Researcher: What surface does this nanobody cover on its target, a bacterial S23 ribosomal protein?

The target sequence is MDLATECYRATSGFPASETYGLTSQIRRSASSIPANIAEGHGRKLTGPFVQFLRIAQGSLKELETHLMLASRLSFLEENRLQDLLQAAEEIGKMIRSMIRRLQEKSA

The starting binder, numbered sequentially and not by an antibody scheme, is QVQLVESGGGLVQTGDSLRLSCAASGRGPVIIAMGWFRQAPGKERELVAAIIVIIGLPYYADFAKGRFTISRDNAKNMLYLRMSSLKPEDTAVYYCAATTKYSEKLDPETFQYWGQGTQVTVSS

Predicted structure:
């Protein structure tokens, strides 16, 4: 789970006051993405799989929002933000492609 | 940035098995997919197998299905290719590759980071 790992690394320098704030929220959102994709894939049915992929999309958007906030508060460097947002965009492309193919298959 | 180092190649006989390893290291961009490609003399580099990192979903070229297995050790950041029932046609340089960009095609052009390759030679 390379995106989640990088998010854990990026938040390691956040202020201790954020341990249960942005640090926790970013790490939770980042780990939810692969967890929901894996849960949906394990169900083997198109409907449930698409449902878990939609949940992963929500977690991805939540992660992006918290990363941008962390950057606005100067907890996260701009170059680091751009790297993480680029990775999130590529994962978003993958999820959209998976949903599209699953829906075409069942249509 | 990302460094890929292959190992495990060598000379084997038809019917043998061989396991290739690839160590991924370095700090850098998030990797979306990893794979094995091969290039025989005078031929284009072709996909053998790939894995989508976030979920561990494998993809295989037709010639590899049933004979080759790709796997990844997330904790060690290692990529493996177990090759069985090897044939002289499998003789090639095998490359470990990685990409930060998602594409539905798994062509060599979509992969950004490459190892130096490891030679696999299958004698008849």
């Amino acid at each position: 789970m390379d995106l989640a790992t990088e998010c854990y690394r990026a938040t390691s320098g956040f202020p201790a006051s954020e341990t249960y704030g942005l640090t926790s929220q970013i790490r939770r959102s980042a780990s939810s993405i692969p967890a929901n994709i894996a849960e949906g894939h394990g169900r083997k049915l198109t409907g449930p799989f698409v449902q878990f992929l939609r949940i992963a999309q929500g977690s991805l958007k939540e992660l992006e929002t918290h990363l941008m906030l962390a950057s606005r508060l100067s907890f996260l460097e701009e170059n680091r933000l751009q790297d993480l947002l680029q990775a999130a965009e590529e994962i978003g492309k993958m999820i959209r492609s998976m949903i599209r193919r699953l829906q075409e298959k069942s249509a | 940035q990302v460094q890929l180092v292959e190992s495990g190649g060598g000379l084997v006989q038809t019917g043998d098995s061989l396991r290739l390893s690839c160590a991924a290291s370095g700090r850098g961009p998030v990797i979306i997919a990893m794979g094995w490609f091969r290039q025989a003399p005078g031929k284009e580099r072709e996909l053998v197998a790939a894995i989508i990192v976030i979920i561990g979903l494998p993809y295989y070229a037709d010639f590899a299905k049933g004979r080759f297995t790709i796997s990844r050790d997330n904790a060690k950041n290692m990529l493996y290719l177990r090759m069985s029932s090897l044939k002289p046609e499998d003789t090639a340089v095998y490359y470990c590759a990685a990409t930060t960009k998602y594409s539905e095609k798994l062509d060599p052009e979509t992969f950004q980071y490459w190892g130096q390759g490891t030679q696999v030679t299958v004698s008849s």

Modeller: A mostly helical face. Both the structures and the binding outcomes here are computed, not measured. In CDR1, V30 rests against target D2, L3, E6 and A87, and I32 against E90. In CDR2, I54 meets nonpolar target residues P34, I91 and M94, while I55 and L57 reach I37 and H41. In CDR3, Y102 and E104 engage the target helix running from E90 to R101.

Researcher: The starting design is our incumbent. Tell me if R27E+I54K+T100S+Y102V compromises binding.

Modeller: Yes, predicted binding is severely compromised. No reliable complex emerges, so explanations are inferences from the old contacts. Glutamate should relieve binder R27's repulsion from target R9 and R80, but lysine brings charge to I54's nonpolar patch, and valine cannot make Y102's side-chain hydrogen bond to target S97.

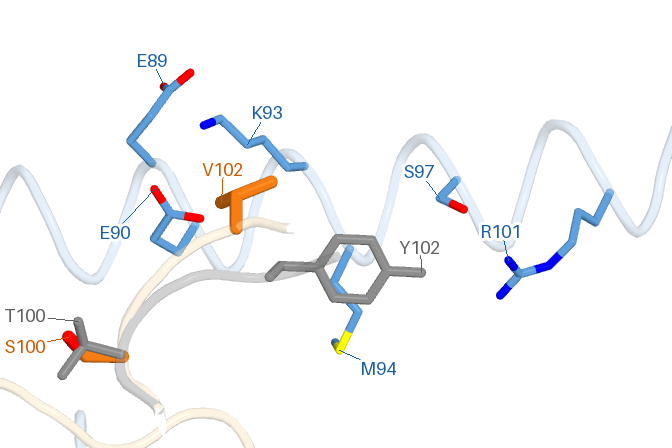
Y102V and T100S overlaid on the earlier complex near target E90, K93, M94 and S97, with old side chains gray, new ones orange and target residues blue. Each close-up shows one of several predicted models, with close polar atoms joined by dashes; the description keeps to bonds found in a majority of the models.

Researcher: Does R27Y+V30Y+I31N+V53W reduce binding?

Modeller: Yes, the predicted reduction is large, and the binder's placement becomes uncertain. V30 and V53 are compact side chains lying against target D2, so large aromatic rings may crowd that area, though no substitution is isolated.

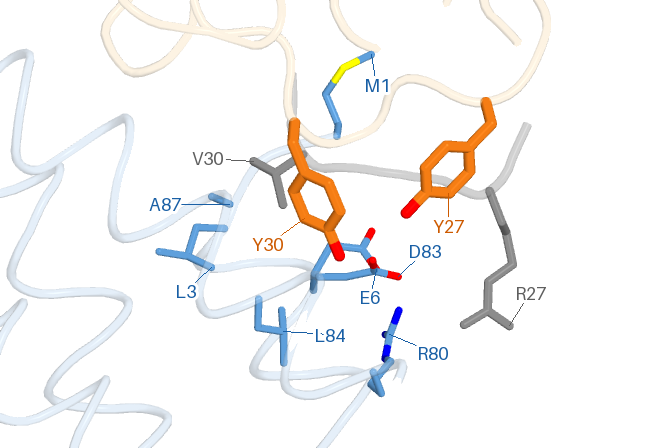
V30Y and R27Y near target L3, E6, R80 and A87.

Researcher: How would V30A+I32V+I55R+Y102R change the interaction?

Modeller: It would weaken it greatly in the model, leaving no dependable arrangement. Trimming V30 and I32 probably costs contact with target L3, A87 and E90. Arginines also replace the uncharged side chains that cover target I37 and M94.

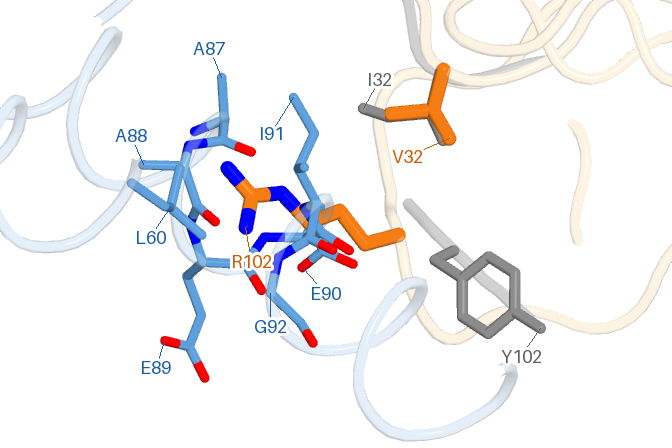
Y102R and I32V overlaid on the earlier complex near target A87, E90 and I91.

Researcher: Does R27K+V30T+I54L+Y102L disrupt association with the target?

Modeller: Yes, predicted association is badly disrupted, with no trustworthy docking. The chemistry looks mild, but threonine puts a hydroxyl beside target L3 and A87, and leucine at 102 gives up the ring lying along target K93 and M94. Which change matters is unresolved.

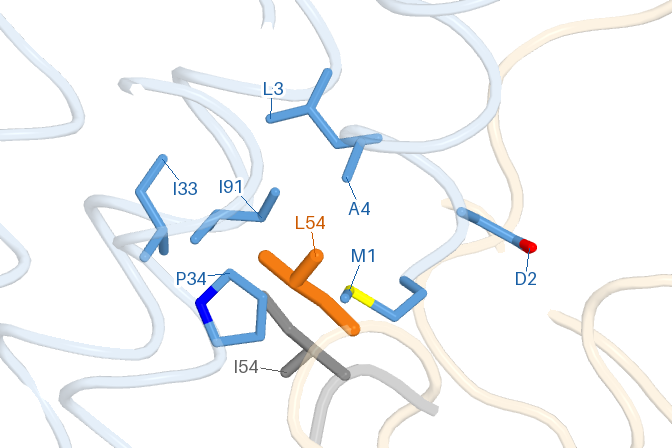
I54L near target I33, P34 and I91.

Researcher: If I52H+I54R were the only difference from the incumbent, would binding remain the same?

Modeller: No, it is expected to fall steeply, and the complex is poorly defined. Binder I52 only grazes target M94, while I54 lies against P34, I91 and M94. These hydrocarbon and thioether surfaces offer little to a polar histidine or charged arginine.

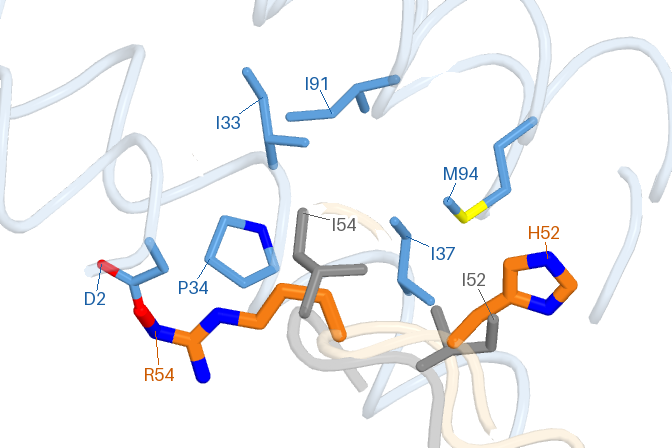
I54R and I52H near target P34, I37, I91 and M94.

Researcher: Is binding preserved in the I55L+Y102V variant?

Modeller: No, it is predicted to drop sharply, without a credible binding mode. Leucine keeps the residue facing target I37 hydrophobic. I suspect Y102V more, since the tyrosine spans target E90, K93, M94 and S97 and valine is much shorter, but the pair isn't separated.

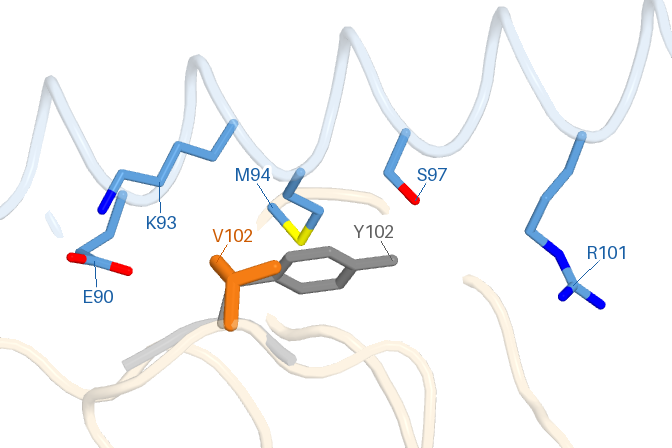
Y102V near target E90, K93, M94 and S97.

Researcher: Tell me if V30F+I52K+L57I compromises binding.

Modeller: Yes, heavily: the prediction cannot settle where the binder sits. Phenylalanine may be too large for V30's place among target D2, L3, E6 and A87. Lysine adds charge near target M94, and isoleucine reshapes the side chain touching H41.

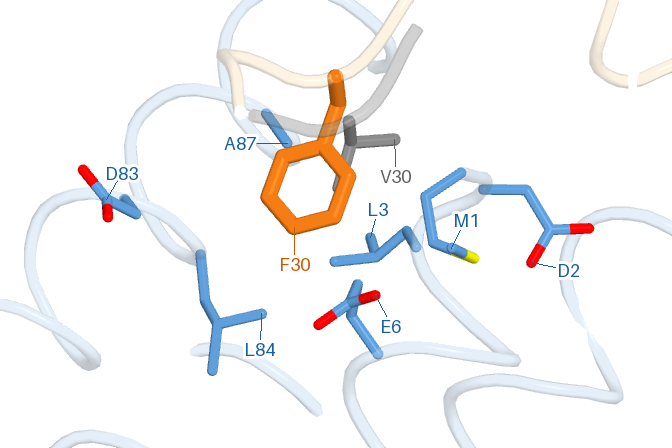
V30F near target D2, L3, E6 and A87.

Researcher: Does I52L+G56S reduce binding?

Modeller: No, it increases predicted binding, and this variant becomes the incumbent. L52 sits against target M94, which isoleucine only brushed. Nearby, binder I54 gains target I37 and I55 gains P34. Leucine's shape may suit this nonpolar patch better. S56 makes no lasting target contact, although it could contribute by shaping the loop.

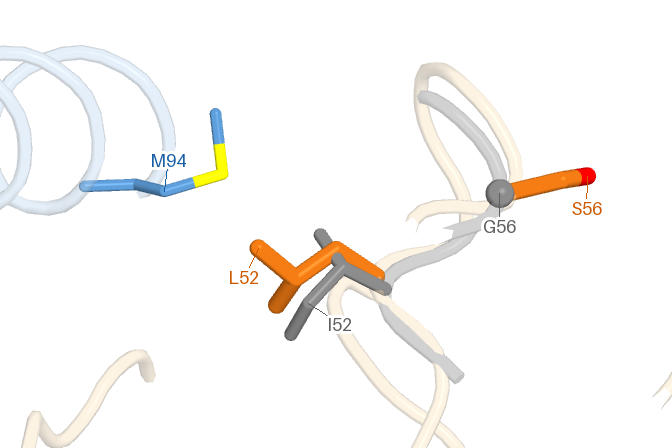
I52L and G56S with target M94.

Researcher: How would I54E+Y102R change the interaction?

Modeller: It would weaken computed binding drastically, with no convincing complex. Glutamate places a carboxylate where I54 meets target P34, I37, I91 and M94, probably at a high cost in lost hydration. Arginine might pair with target E90, but it replaces Y102's ring beside the positive target K93.

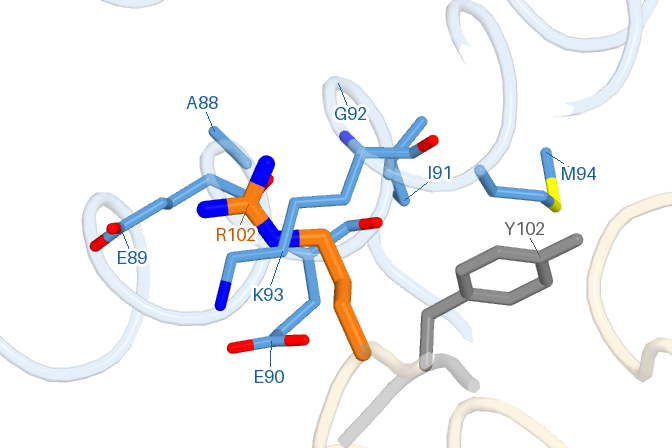
Y102R overlaid on the earlier complex near target E90, K93 and M94.

Researcher: Does I32R+L52Y disrupt association?

Modeller: Yes, modelled association suffers greatly, and the binder's orientation is unclear. In the incumbent, I32 touches target E90 and I91, and L52 touches M94. Both replacements are larger and more polar, so crowding may outweigh any attraction between arginine and E90.

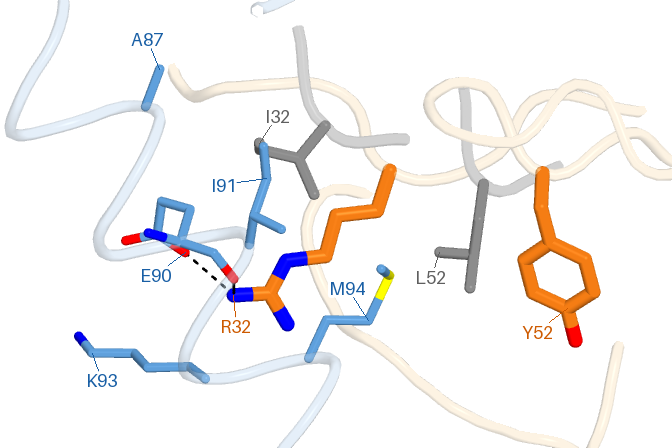
I32R and L52Y near target E90, I91 and M94.

Researcher: If L52I+I54L+I55R were the only difference, would binding stay the same?

Modeller: No, it is predicted to decrease markedly. L54 keeps isoleucine's partners, but I52 again only skims target M94. R55 leaves target P34, I37 and A38 for M98. Binder L57 also loses target H41, and E104 no longer nestles against S97. Thinner nonpolar coverage by CDR2 is a plausible cause.

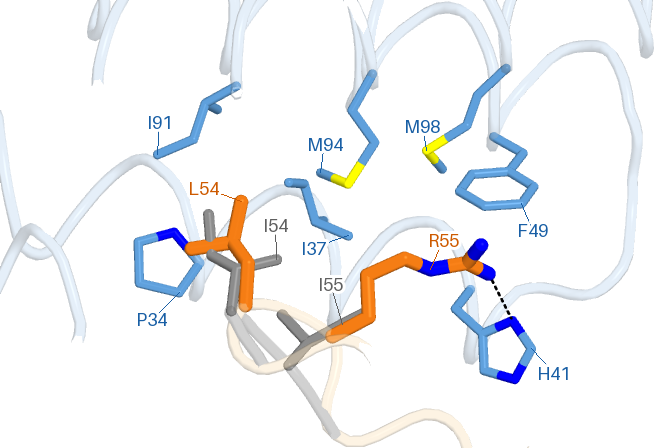
I54L and I55R near target P34, I37, M94 and M98.

Researcher: Is binding preserved in the P29T+I31L+I54L+T100K variant?

Modeller: Preserved and improved, by prediction, so this is the new incumbent. Binder positions 29 and 31 had no stable target contact. Now L31 lies against target M1 and forms a backbone-to-backbone hydrogen bond with it, T29 lightly touches M1 and E6, and framework N77 also meets M1. L54 retains target P34, I91 and M94 but loses I37, and I55 loses A38. K100, like the threonine, scarcely reaches target E90. The hold on the target's N-terminus may explain the gain, though no single substitution earns the credit.

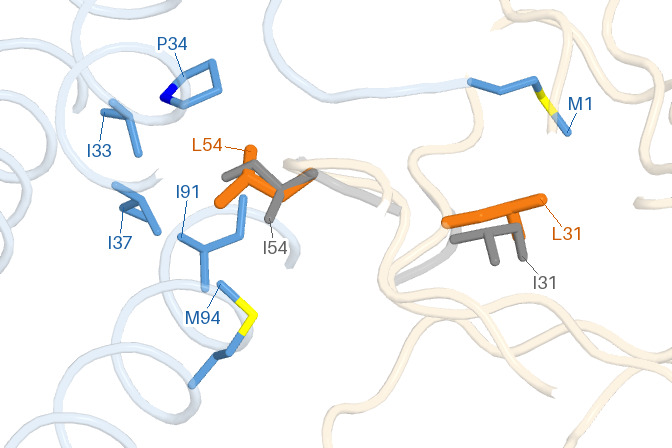
I54L and I31L near target M1, P34, I91 and M94.

Researcher: Tell me if A33S+L106F+T110N compromises binding.

Modeller: It doesn't; it strengthens predicted binding, and the variant takes over as incumbent. None of these positions keeps contact with the target, before or after. Binder I32 picks up target I91, perhaps through a shift in the loops, but the contacts don't really explain the improvement.

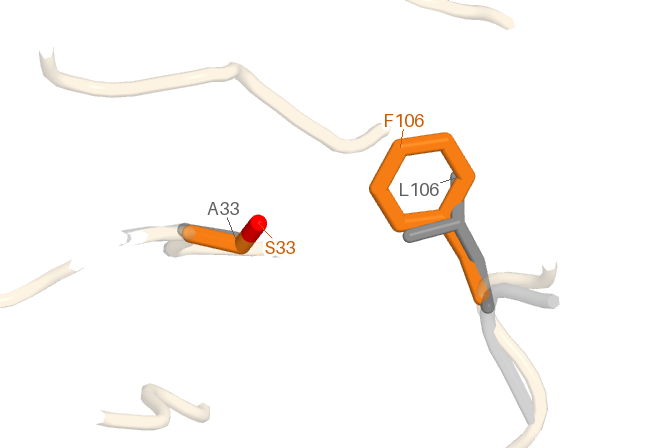
A33S and L106F, with no target residue close enough to be drawn.

Researcher: Does L31Y+L54D+L57F reduce binding?

Modeller: Yes, by a wide margin in the prediction. D54 abandons target P34, I91 and M94 and hydrogen-bonds to M1's backbone. Y31 trades leucine's hold on M1 for a backbone hydrogen bond to target D2, while F57 still meets H41. Binder I55 gains target M98 but loses P34, V53 loses D2, and N77 loses M1. The new polar contacts apparently cannot repay the lost packing.

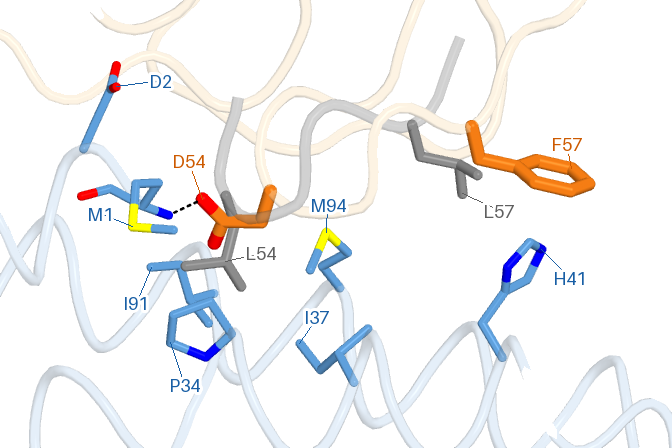
L54D and L57F near target M1, P34, H41, I91 and M94.

Researcher: How would I32F+E104L change the interaction?

Modeller: It would weaken it substantially, according to a model that finds no firm placement. Binder E104 forms salt bridges with target R100 and R101 and a hydrogen bond with S97, all impossible for leucine's side chain. Phenylalanine may also overfill I32's space beside target E90 and I91.

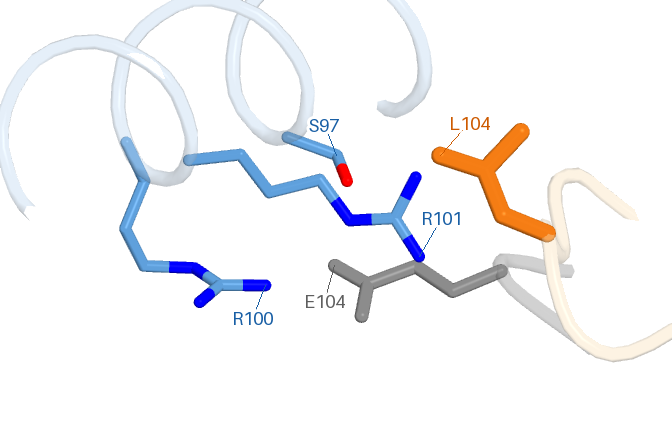
E104L overlaid on the earlier complex near target S97, R100 and R101.

Researcher: Does L54Y+Y102M disrupt association?

Modeller: Yes, predicted association is strongly disrupted. Y54 keeps leucine's partners and adds a hydrogen bond to target L3's backbone. M102 keeps the backbone hydrogen bond to target E90 and contact with K93 and M94, but loses S97 and the packing against E90. Binder I55 gains target M98, while L31 lets go of M1 and G28 loses its backbone hydrogen bond to target R80. A bulkier residue 54 may displace CDR1, or the missing Y102 may loosen the whole fit.

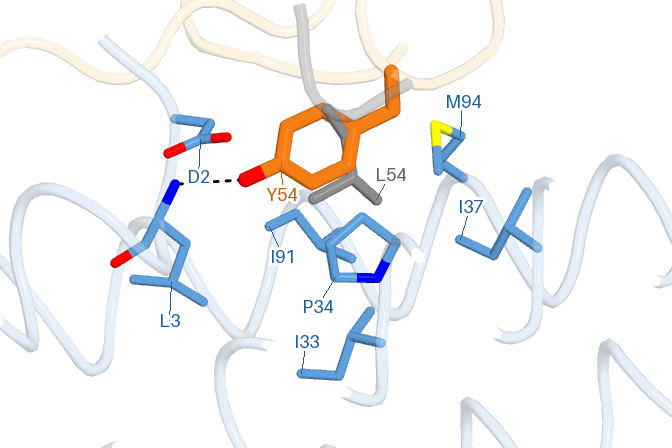
L54Y near target L3, P34, I91 and M94.

Researcher: If G28A+L54R were the only difference, would binding remain the same?

Modeller: No, a large decrease is predicted, with no well-defined complex. Arginine again brings charge to target P34, I91 and M94. Alanine could also restrict the backbone shape that lets G28 hydrogen-bond to target R80.

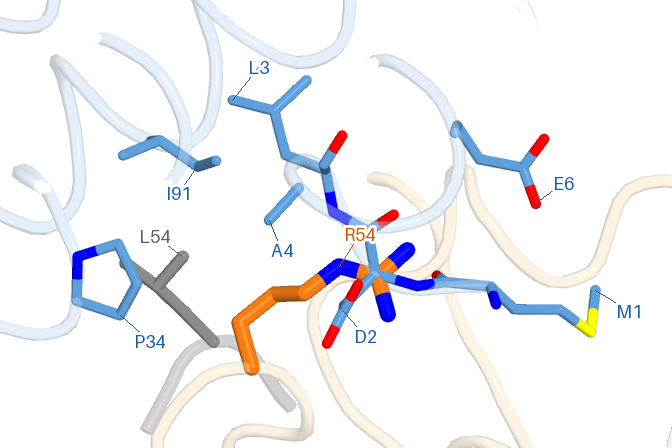
L54R overlaid on the earlier complex near target D2, L3, P34 and I91.

Researcher: Which design is best overall?

Modeller: The one carrying I52L+G56S, P29T+I31L+I54L+T100K and A33S+L106F+T110N. Its predicted binding is far better than the starting design's, and its interface is modelled with confidence.

Its sequence is QVQLVESGGGLVQTGDSLRLSCAASGRGTVLISMGWFRQAPGKERELVAAILVLISLPYYADFAKGRFTISRDNAKNMLYLRMSSLKPEDTAVYYCAATKKYSEKFDPENFQYWGQGTQVTVSS

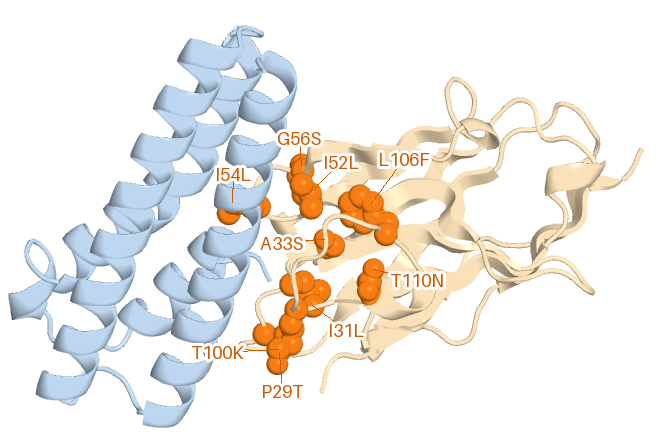
The whole final complex, with the target pale blue, the binder pale orange and side chains that differ from the start as orange spheres.

Researcher: What does this target want from a binder?

Modeller: The predictions favor aliphatic side chains over its nonpolar center: binder L52 on target M94, leucine or isoleucine at 54 on P34, I91 and M94, I55 on P34 and I37, and L57 on H41. In CDR1 they favor compact V30, I32 against target E90 and I91, G28's backbone toward R80, and L31 holding M1. In CDR3 they favor Y102's ring and hydroxyl along target E90 to S97, and an acidic E104 facing R100 and R101.

They argue against charge at binder positions 52, 54 and 55, large side chains at 30 and 32, and replacing Y102, since every such variant fares much worse. Those substitutions always come with others, so each individual preference remains an inference.